# Tuning a nanobody against an RWD domain-containing protein

The target is an RWD domain-containing protein from Treponema parvum, possibly just one domain of it.

Target sequence: MEILELRQIKRTQEELYYRRKFSAEAAVSVPNSTLELPILFTIETGPLGNKEVEITFLKAPDYPLIPIKNALSQMILTMDSEGKLP

Starting nanobody, numbered sequentially: QVQLVESGGGLVQAGGSLRLSCAASGFTSPISIARWYRQAPGKEREWVAAIEIGDGNTYYADSVKGRFTISRDNAKNTVYLQMNSLKPEDTAVYYCNVEESISWFTSKQYWGQGTQVTVSA

Structure prediction before any mutation:
Amino acid sequence: MEILELRQIKRTQEELYYRRKFSAEAAVSVPNSTLELPILFTIETGPLGNKEVEITFLKAPDYPLIPIKNALSQMILTMDSEGKLP
Amino acid sequence: QVQLVESGGGLVQAGGSLRLSCAASGFTSPISIARWYRQAPGKEREWVAAIEIGDGNTYYADSVKGRFTISRDNAKNTVYLQMNSLKPEDTAVYYCNVEESISWFTSKQYWGQGTQVTVSA
Repeated sequence: MEILELRQIKRTQEELYYRRKFSAEAAVSVPNSTLELPILFTIETGPLGNKEVEITFLKAPDYPLIPIKNALSQMILTMDSEGKLP
Repeated sequence: QVQLVESGGGLVQAGGSLRLSCAASGFTSPISIARWYRQAPGKEREWVAAIEIGDGNTYYADSVKGRFTISRDNAKNTVYLQMNSLKPEDTAVYYCNVEESISWFTSKQYWGQGTQVTVSA
């Protein structure tokens, strides 16, 4: 399983500086298929500057949730650190 | 014991309306999102709509936008699908799906048994 891409990333709400909410389309490669998953994600910055990502799937993925959420979280955090999120 | 019970299906003429309900019980963690799916005979299951339980934001498949409305009553742990201007193409078994948020990275999905909707021409 591999996260291929996050597309159409948009900020969906005005949030406090420590909580940002987005929508996106995730392309995910799984055995014998590619999943196109509309997602919502929230990046929350804790008091020590640590960031956490909560991911919600608009459509239930046909793949185990824990591995796919972990992989998406890593990509999102990397993109955030590189300034690639709106 | 976790349960999702759909109700409100039936036979209706084209142009008519139905309201589906999905009553949830037995959950020990918050439900984060609820969804409706449908499956017509010989076809793959199709996503219809979703609602975020916390803030009430709603999302729809293009085929039902403007005709169907998803809503929730958090006090009753119930999700609804109001279906207006029904077409024969809407004939299907409708399934409720919810996601229980166990922890930051852990969630679990549950499916109801389905309720039949039949729209006659």

All structures and binding changes here are computed predictions, not measurements.

1. The nanobody's Arg35, in CDR1, hydrogen-bonds to the backbone of target Phe57 and Leu58 and rests against Ala60. What verdict would you give Arg35Ser? Unfavourable; predicted binding goes down. No convincing complex emerges, probably because serine is too short to reach that backbone.

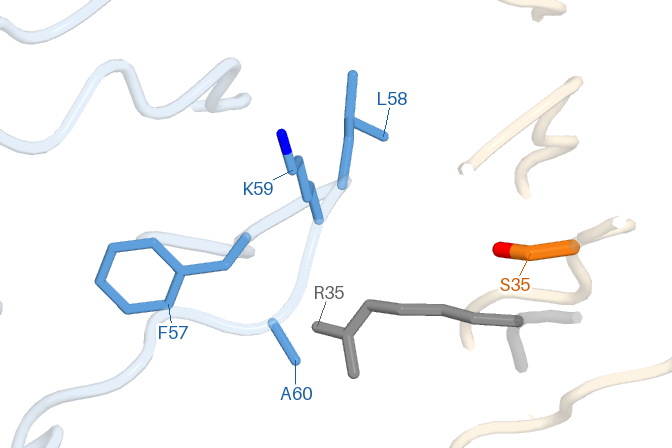
Arg35Ser near target Phe57, Leu58, Lys59 and Ala60, with the old side chain gray, the new one orange and target residues blue. The close-ups each come from a single predicted structure, whose polar contacts are dashed; some don't hold up in repeat predictions, and the text doesn't count them.

2. Tyr59 in CDR2 lies against target Leu40 and Leu58, while Ser107 in CDR3 hydrogen-bonds to target Lys69. What happens to binding with Tyr59Ser/Ser107Lys? It likely goes down, and the docking becomes uncertain. Uncovering the leucines could be responsible, as could placing a positive charge beside Lys69.

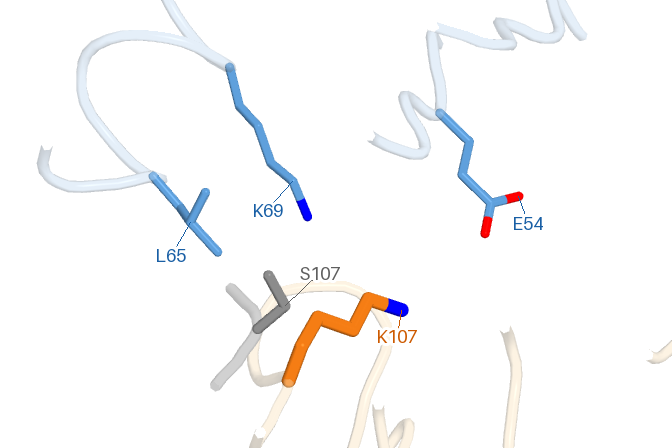
Ser107Lys with target Glu54, Leu65 and Lys69.

3. Asn57 in CDR2 grazes target Lys21, and Trp104 in CDR3 covers target Glu52, Val53 and Glu54. Should Asn57Gly/Trp104Leu go into the affinity-maturation round? Yes; it is predicted to boost binding and becomes the running best. Gly57 makes no lasting contact, Leu104 leans on target Glu52, and the nanobody's Phe105 now meets target Ser73. A smaller residue may let CDR3 settle differently, though either substitution could supply the gain.

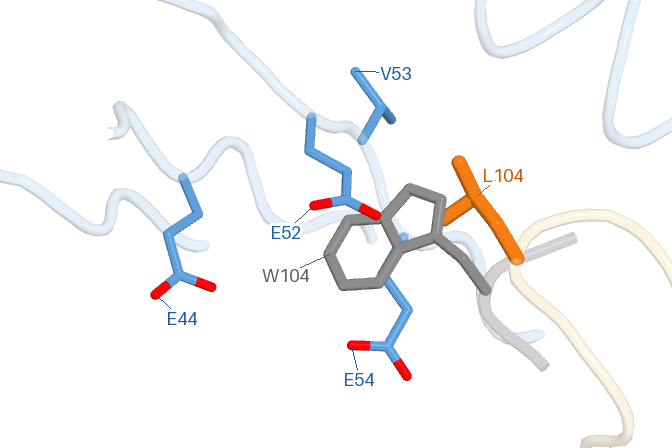
Trp104Leu with target Glu44, Glu52, Val53 and Glu54.

4. Ile33 in CDR1 sits against target Thr56 and Leu58, and Thr106 in CDR3 brushes target Ile66. Is binding lost with Ile33Tyr/Thr106Val? Yes, predicted binding declines sharply, leaving no reliable binding mode. Tyrosine may crowd the space that isoleucine fills, but valine's share is unknown.

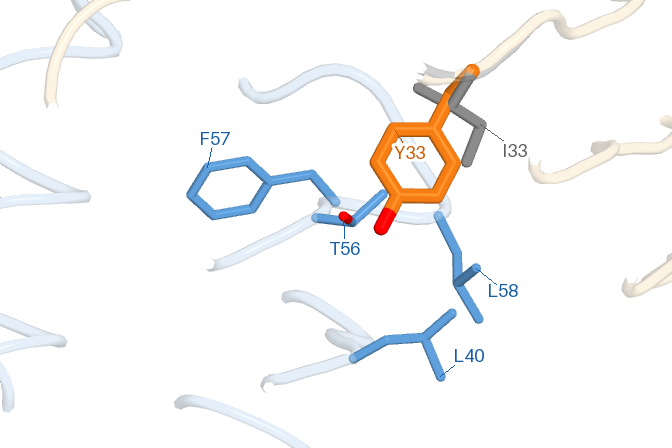
Ile33Tyr, overlaid on the earlier design's pose, with target Leu40, Thr56, Phe57 and Leu58.

5. Glu99 in CDR3 forms a salt bridge with target Lys69 and touches Leu65. What is your verdict on Glu99Ile? Strongly unfavourable; computed binding drops far below the running best. The nanobody finds no clear placement. Isoleucine might suit the leucine, but it cannot pair with the lysine's charge, which seems to matter more.

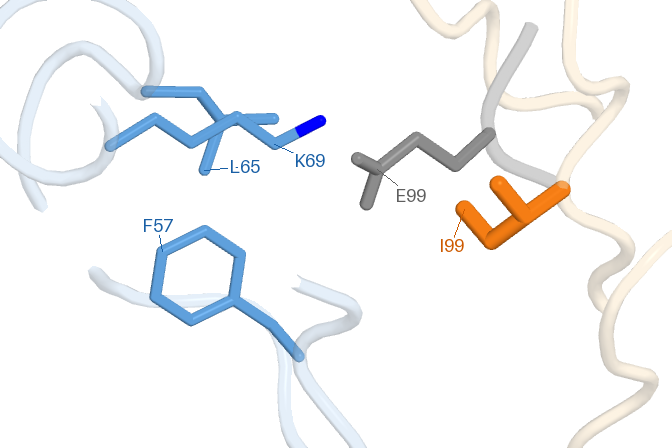
Glu99Ile with target Phe57, Leu65 and Lys69.

6. Ser107 offers a hydrogen bond to target Lys69. What happens to binding in the Ser107Asp variant? It likely stays put, so serine remains. Asp107 instead lies against target Pro64, Leu65 and Ile66 and hydrogen-bonds to the Leu65 backbone. The nanobody's Asp55 gains a salt bridge to target Arg19, while Leu104 and Phe105 let go of target Glu52 and Ser73. These gains and losses appear to cancel.

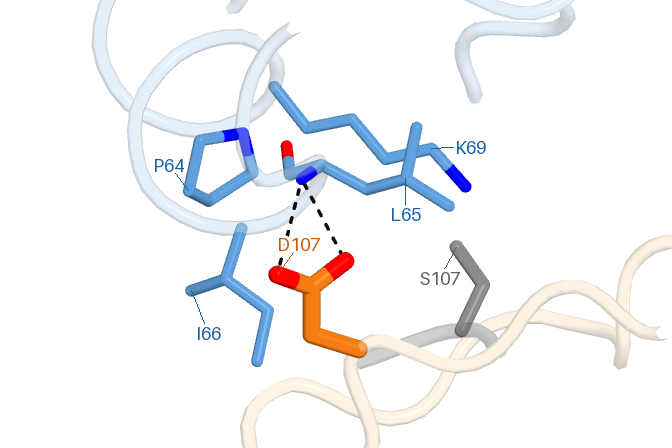
Ser107Asp with target Pro64, Leu65, Ile66 and Lys69.

7. Arg35 still holds the backbone of target Phe57 and Leu58, lying alongside Lys59 and Ala60. Should Arg35Asn go into affinity maturation? No; it is predicted to undermine binding severely, with no dependable complex. Asparagine can donate hydrogen bonds, but like serine it lacks arginine's reach and charge, which may explain both results.

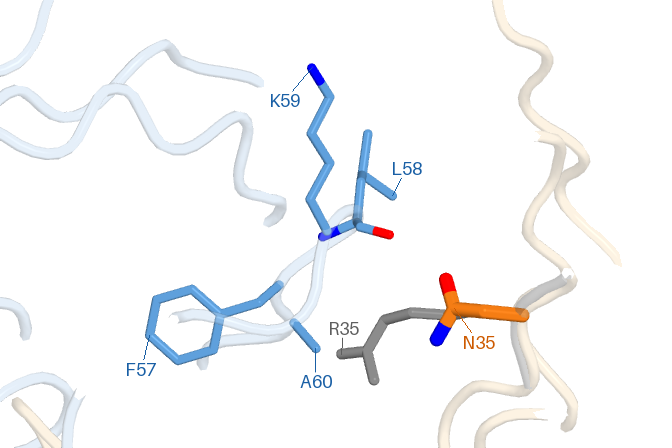
Arg35Asn, overlaid on the earlier design's pose, with target Phe57, Leu58, Lys59 and Ala60.

8. Asp55 in CDR2 pairs with target Lys21, while Glu99 pairs with target Lys69 and touches Leu65. Is binding lost with Asp55Glu/Glu99Trp? Yes, modelled binding falls steeply, and the docking is unresolved. Position 55 keeps its charge, whereas tryptophan removes the acid at 99 and adds bulk. The result with isoleucine makes position 99 the likelier cause, without clearing Asp55Glu.

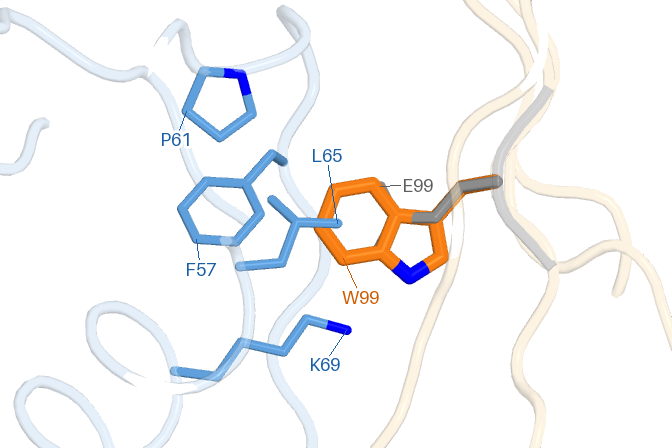
Glu99Trp, overlaid on the earlier design's pose, with target Phe57, Pro61, Leu65 and Lys69.

9. Gln109 in CDR3 rests on target Ala60 and Leu65. How would you judge Gln109Asn? Favourable; predicted binding goes up, making this the running best. The shorter amide only skims the same residues, so the contacts do not explain the improvement.

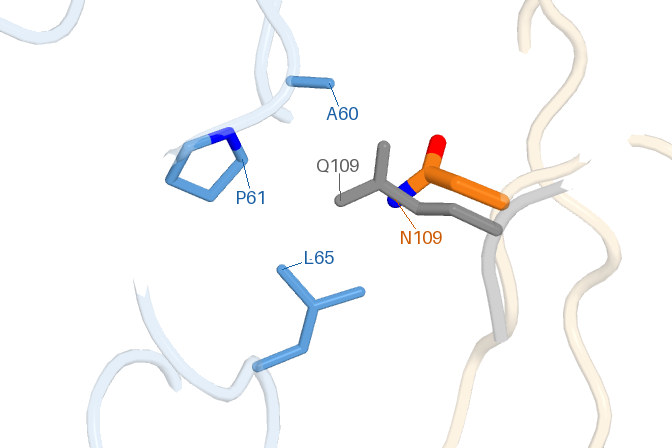
Gln109Asn with target Ala60, Pro61 and Leu65.

10. The ring of Tyr59 covers target Leu40 and Leu58. What happens to binding with Tyr59Ile? It likely goes down a long way, and no credible complex forms. Isoleucine is hydrophobic too, so the leucines may need a broad, flat ring. That would also fit the earlier candidate carrying serine here.

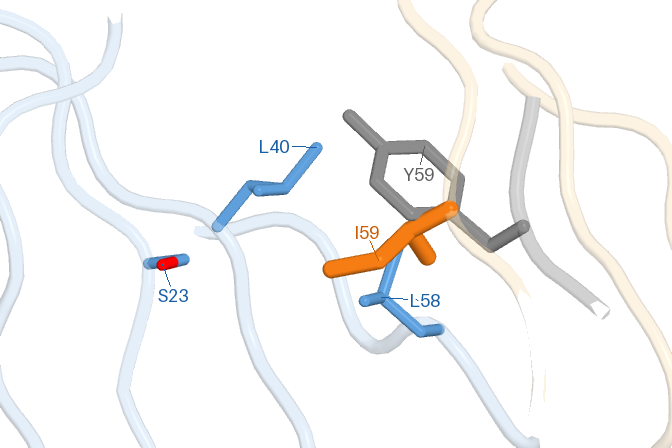
Tyr59Ile with target Ser23, Leu40 and Leu58.

11. The nanobody's own Glu52, in CDR2, makes a salt bridge with target Lys21 and touches Leu40. Does Glu52Arg belong in the affinity-maturation round? No; it is expected to weaken binding. Arginine keeps the Leu40 contact but forfeits the salt bridge, and its positive charge probably repels Lys21.

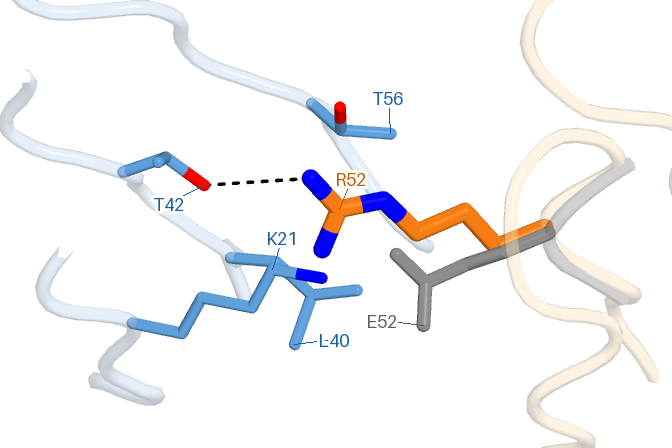
Glu52Arg with target Lys21, Leu40, Thr42 and Thr56.

12. Thr106 makes only glancing contact with target Ile66. Is binding lost with Thr106Asp? No, the prediction is a gain, and this candidate becomes the running best. Asp106 sits more fully against Ile66. That closer fit may help, although an acid is an unexpected partner for isoleucine and no new salt bridge appears.

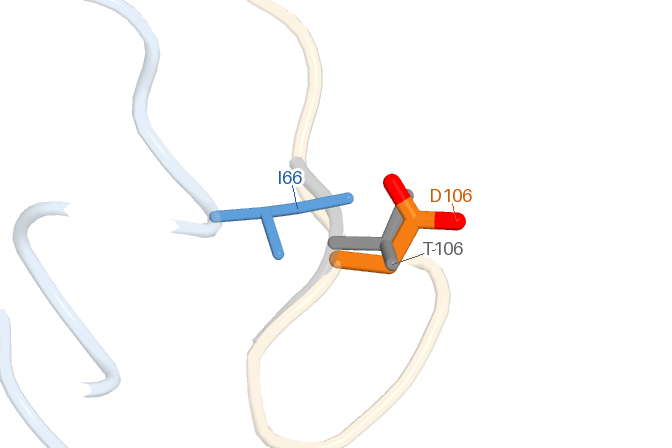
Thr106Asp with target Ile66.

13. Ile33 contacts target Thr56 and Leu58, while the nanobody's Glu52 reaches target Lys21 and Leu40. What verdict does Ile33Tyr/Glu52Asp earn? Very unfavourable; predicted binding plunges, and the placement is unreliable. Both candidates containing Tyr33 fare badly, which suggests crowding, but it is never tried alone. The shorter Asp52 might also struggle to reach Lys21.

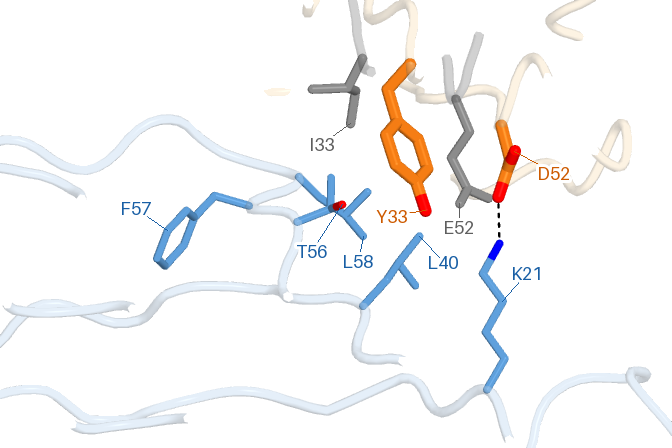
Ile33Tyr/Glu52Asp with target Lys21, Leu40, Thr56, Phe57 and Leu58.

14. Ala50 in CDR2 lightly touches target Leu58, and Glu99 maintains its salt bridge to target Lys69. What happens to binding with Ala50Gly/Glu99Asp? It likely goes down. Neither new residue keeps a stable hold on the target, although Arg35 gains packing against Leu58. Aspartate seems too short for Lys69 despite its charge, and losing alanine's methyl group may contribute.

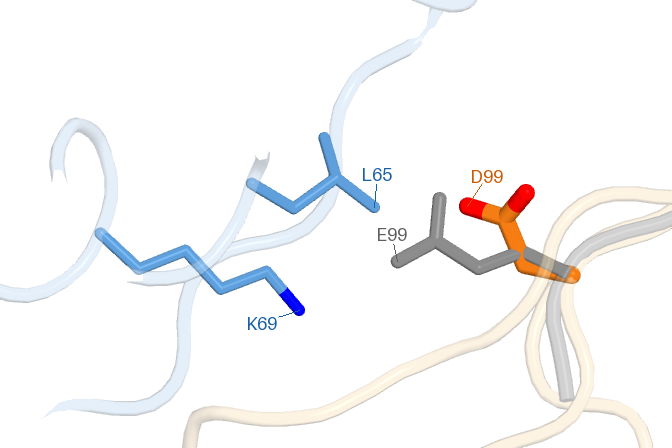
Glu99Asp with target Leu65 and Lys69.

15. Ser101 in CDR3 has no consistent partner on the target. Should Ser101Lys go into affinity maturation? Optional; predicted binding is essentially unchanged, and the running best keeps serine. Lys101 does form a salt bridge with target Glu54. Perhaps the cost of shedding water and restraining a flexible side chain offsets the attraction.

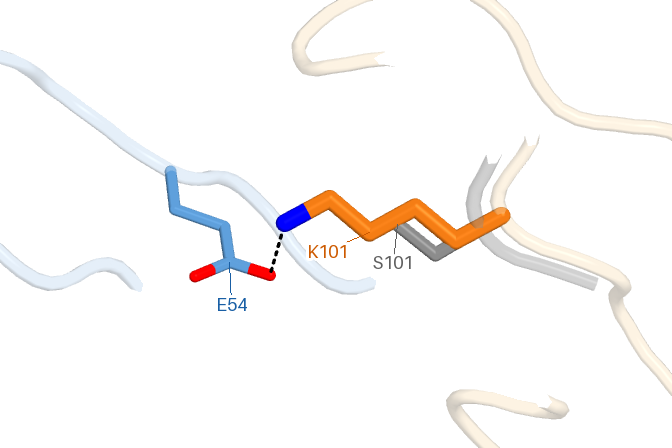
Ser101Lys with target Glu54.

16. Tyr59 lies over target Leu40 and Leu58, and Leu104 against target Glu52 and Glu54. Is binding lost with Tyr59Phe/Leu104Lys? No, computed binding improves, and the pair joins the running best. Phe59 preserves the leucine contacts, Lys104 forms a salt bridge with target Glu52, and Asp55 adds one with target Arg19. Keeping the ring while giving an acidic patch a positive partner plausibly helps, though neither substitution can be credited alone.

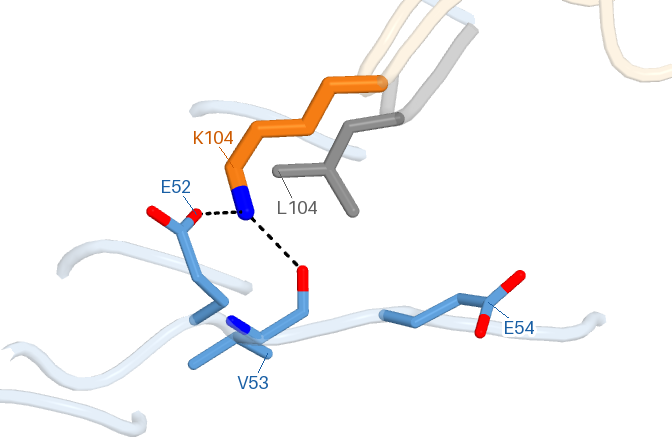
Leu104Lys with target Glu52, Val53 and Glu54.

17. Ile33 spans target Thr56 and Leu58. What verdict would you give Ile33Pro? Unfavourable; predicted binding goes down. Proline retains only Thr56, and the nanobody's framework Trp47 also loses its packing against Leu58, though Ala50 moves against that residue. Poorer coverage of the leucine is a likely cause.

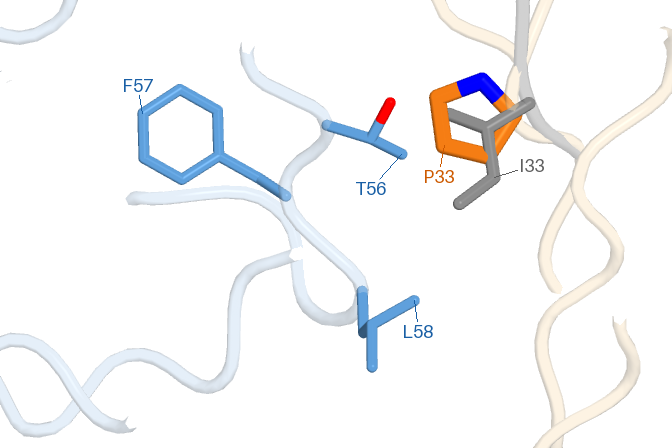
Ile33Pro with target Thr56, Phe57 and Leu58.

The best design overall is candidate 16, carrying Asn57Gly/Tyr59Phe/Trp104Lys/Thr106Asp/Gln109Asn. It is predicted to bind far better than the starting nanobody, with a confidently modelled interface.

Final sequence: QVQLVESGGGLVQAGGSLRLSCAASGFTSPISIARWYRQAPGKEREWVAAIEIGDGGTFYADSVKGRFTISRDNAKNTVYLQMNSLKPEDTAVYYCNVEESISKFDSKNYWGQGTQVTVSA

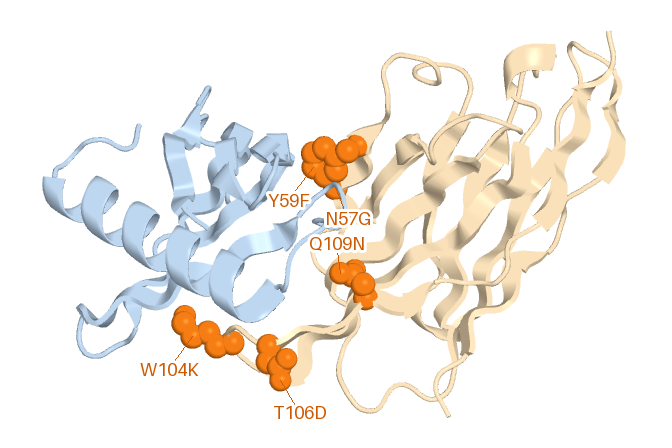
The final complex, with the target pale blue, the nanobody pale orange and side chains that differ from the start as orange spheres.

The predictions favour a binder that grips the target's backbone from Phe57 to Ala60, using the long Arg35 together with framework Tyr37 and Trp47. Beside that, target Leu40 and Leu58 suit an aromatic ring at nanobody position 59, with the branched, hydrophobic Ile33 covering Leu58 and Thr56.

Matching charges surround this core. The nanobody's Glu52 and Asp55 face target Lys21, with Asp55 also reaching Arg19. Glu99 has the charge and length for target Lys69, and Lys104 pairs with target Glu52. Along the target's helix, Phe105 rests on Lys69, Asn70 and Ser73, Asp106 meets Ile66, and Ser107 hydrogen-bonds to Lys69. Asparagine is preferred to glutamine at 109, for unclear reasons.

The predictions argue against shortening Arg35, removing the ring at 59, making position 52 positive or replacing Glu99. Proline at 33 is disfavoured, and probably tyrosine too. An extra salt bridge, as at position 101, does not guarantee better predicted binding.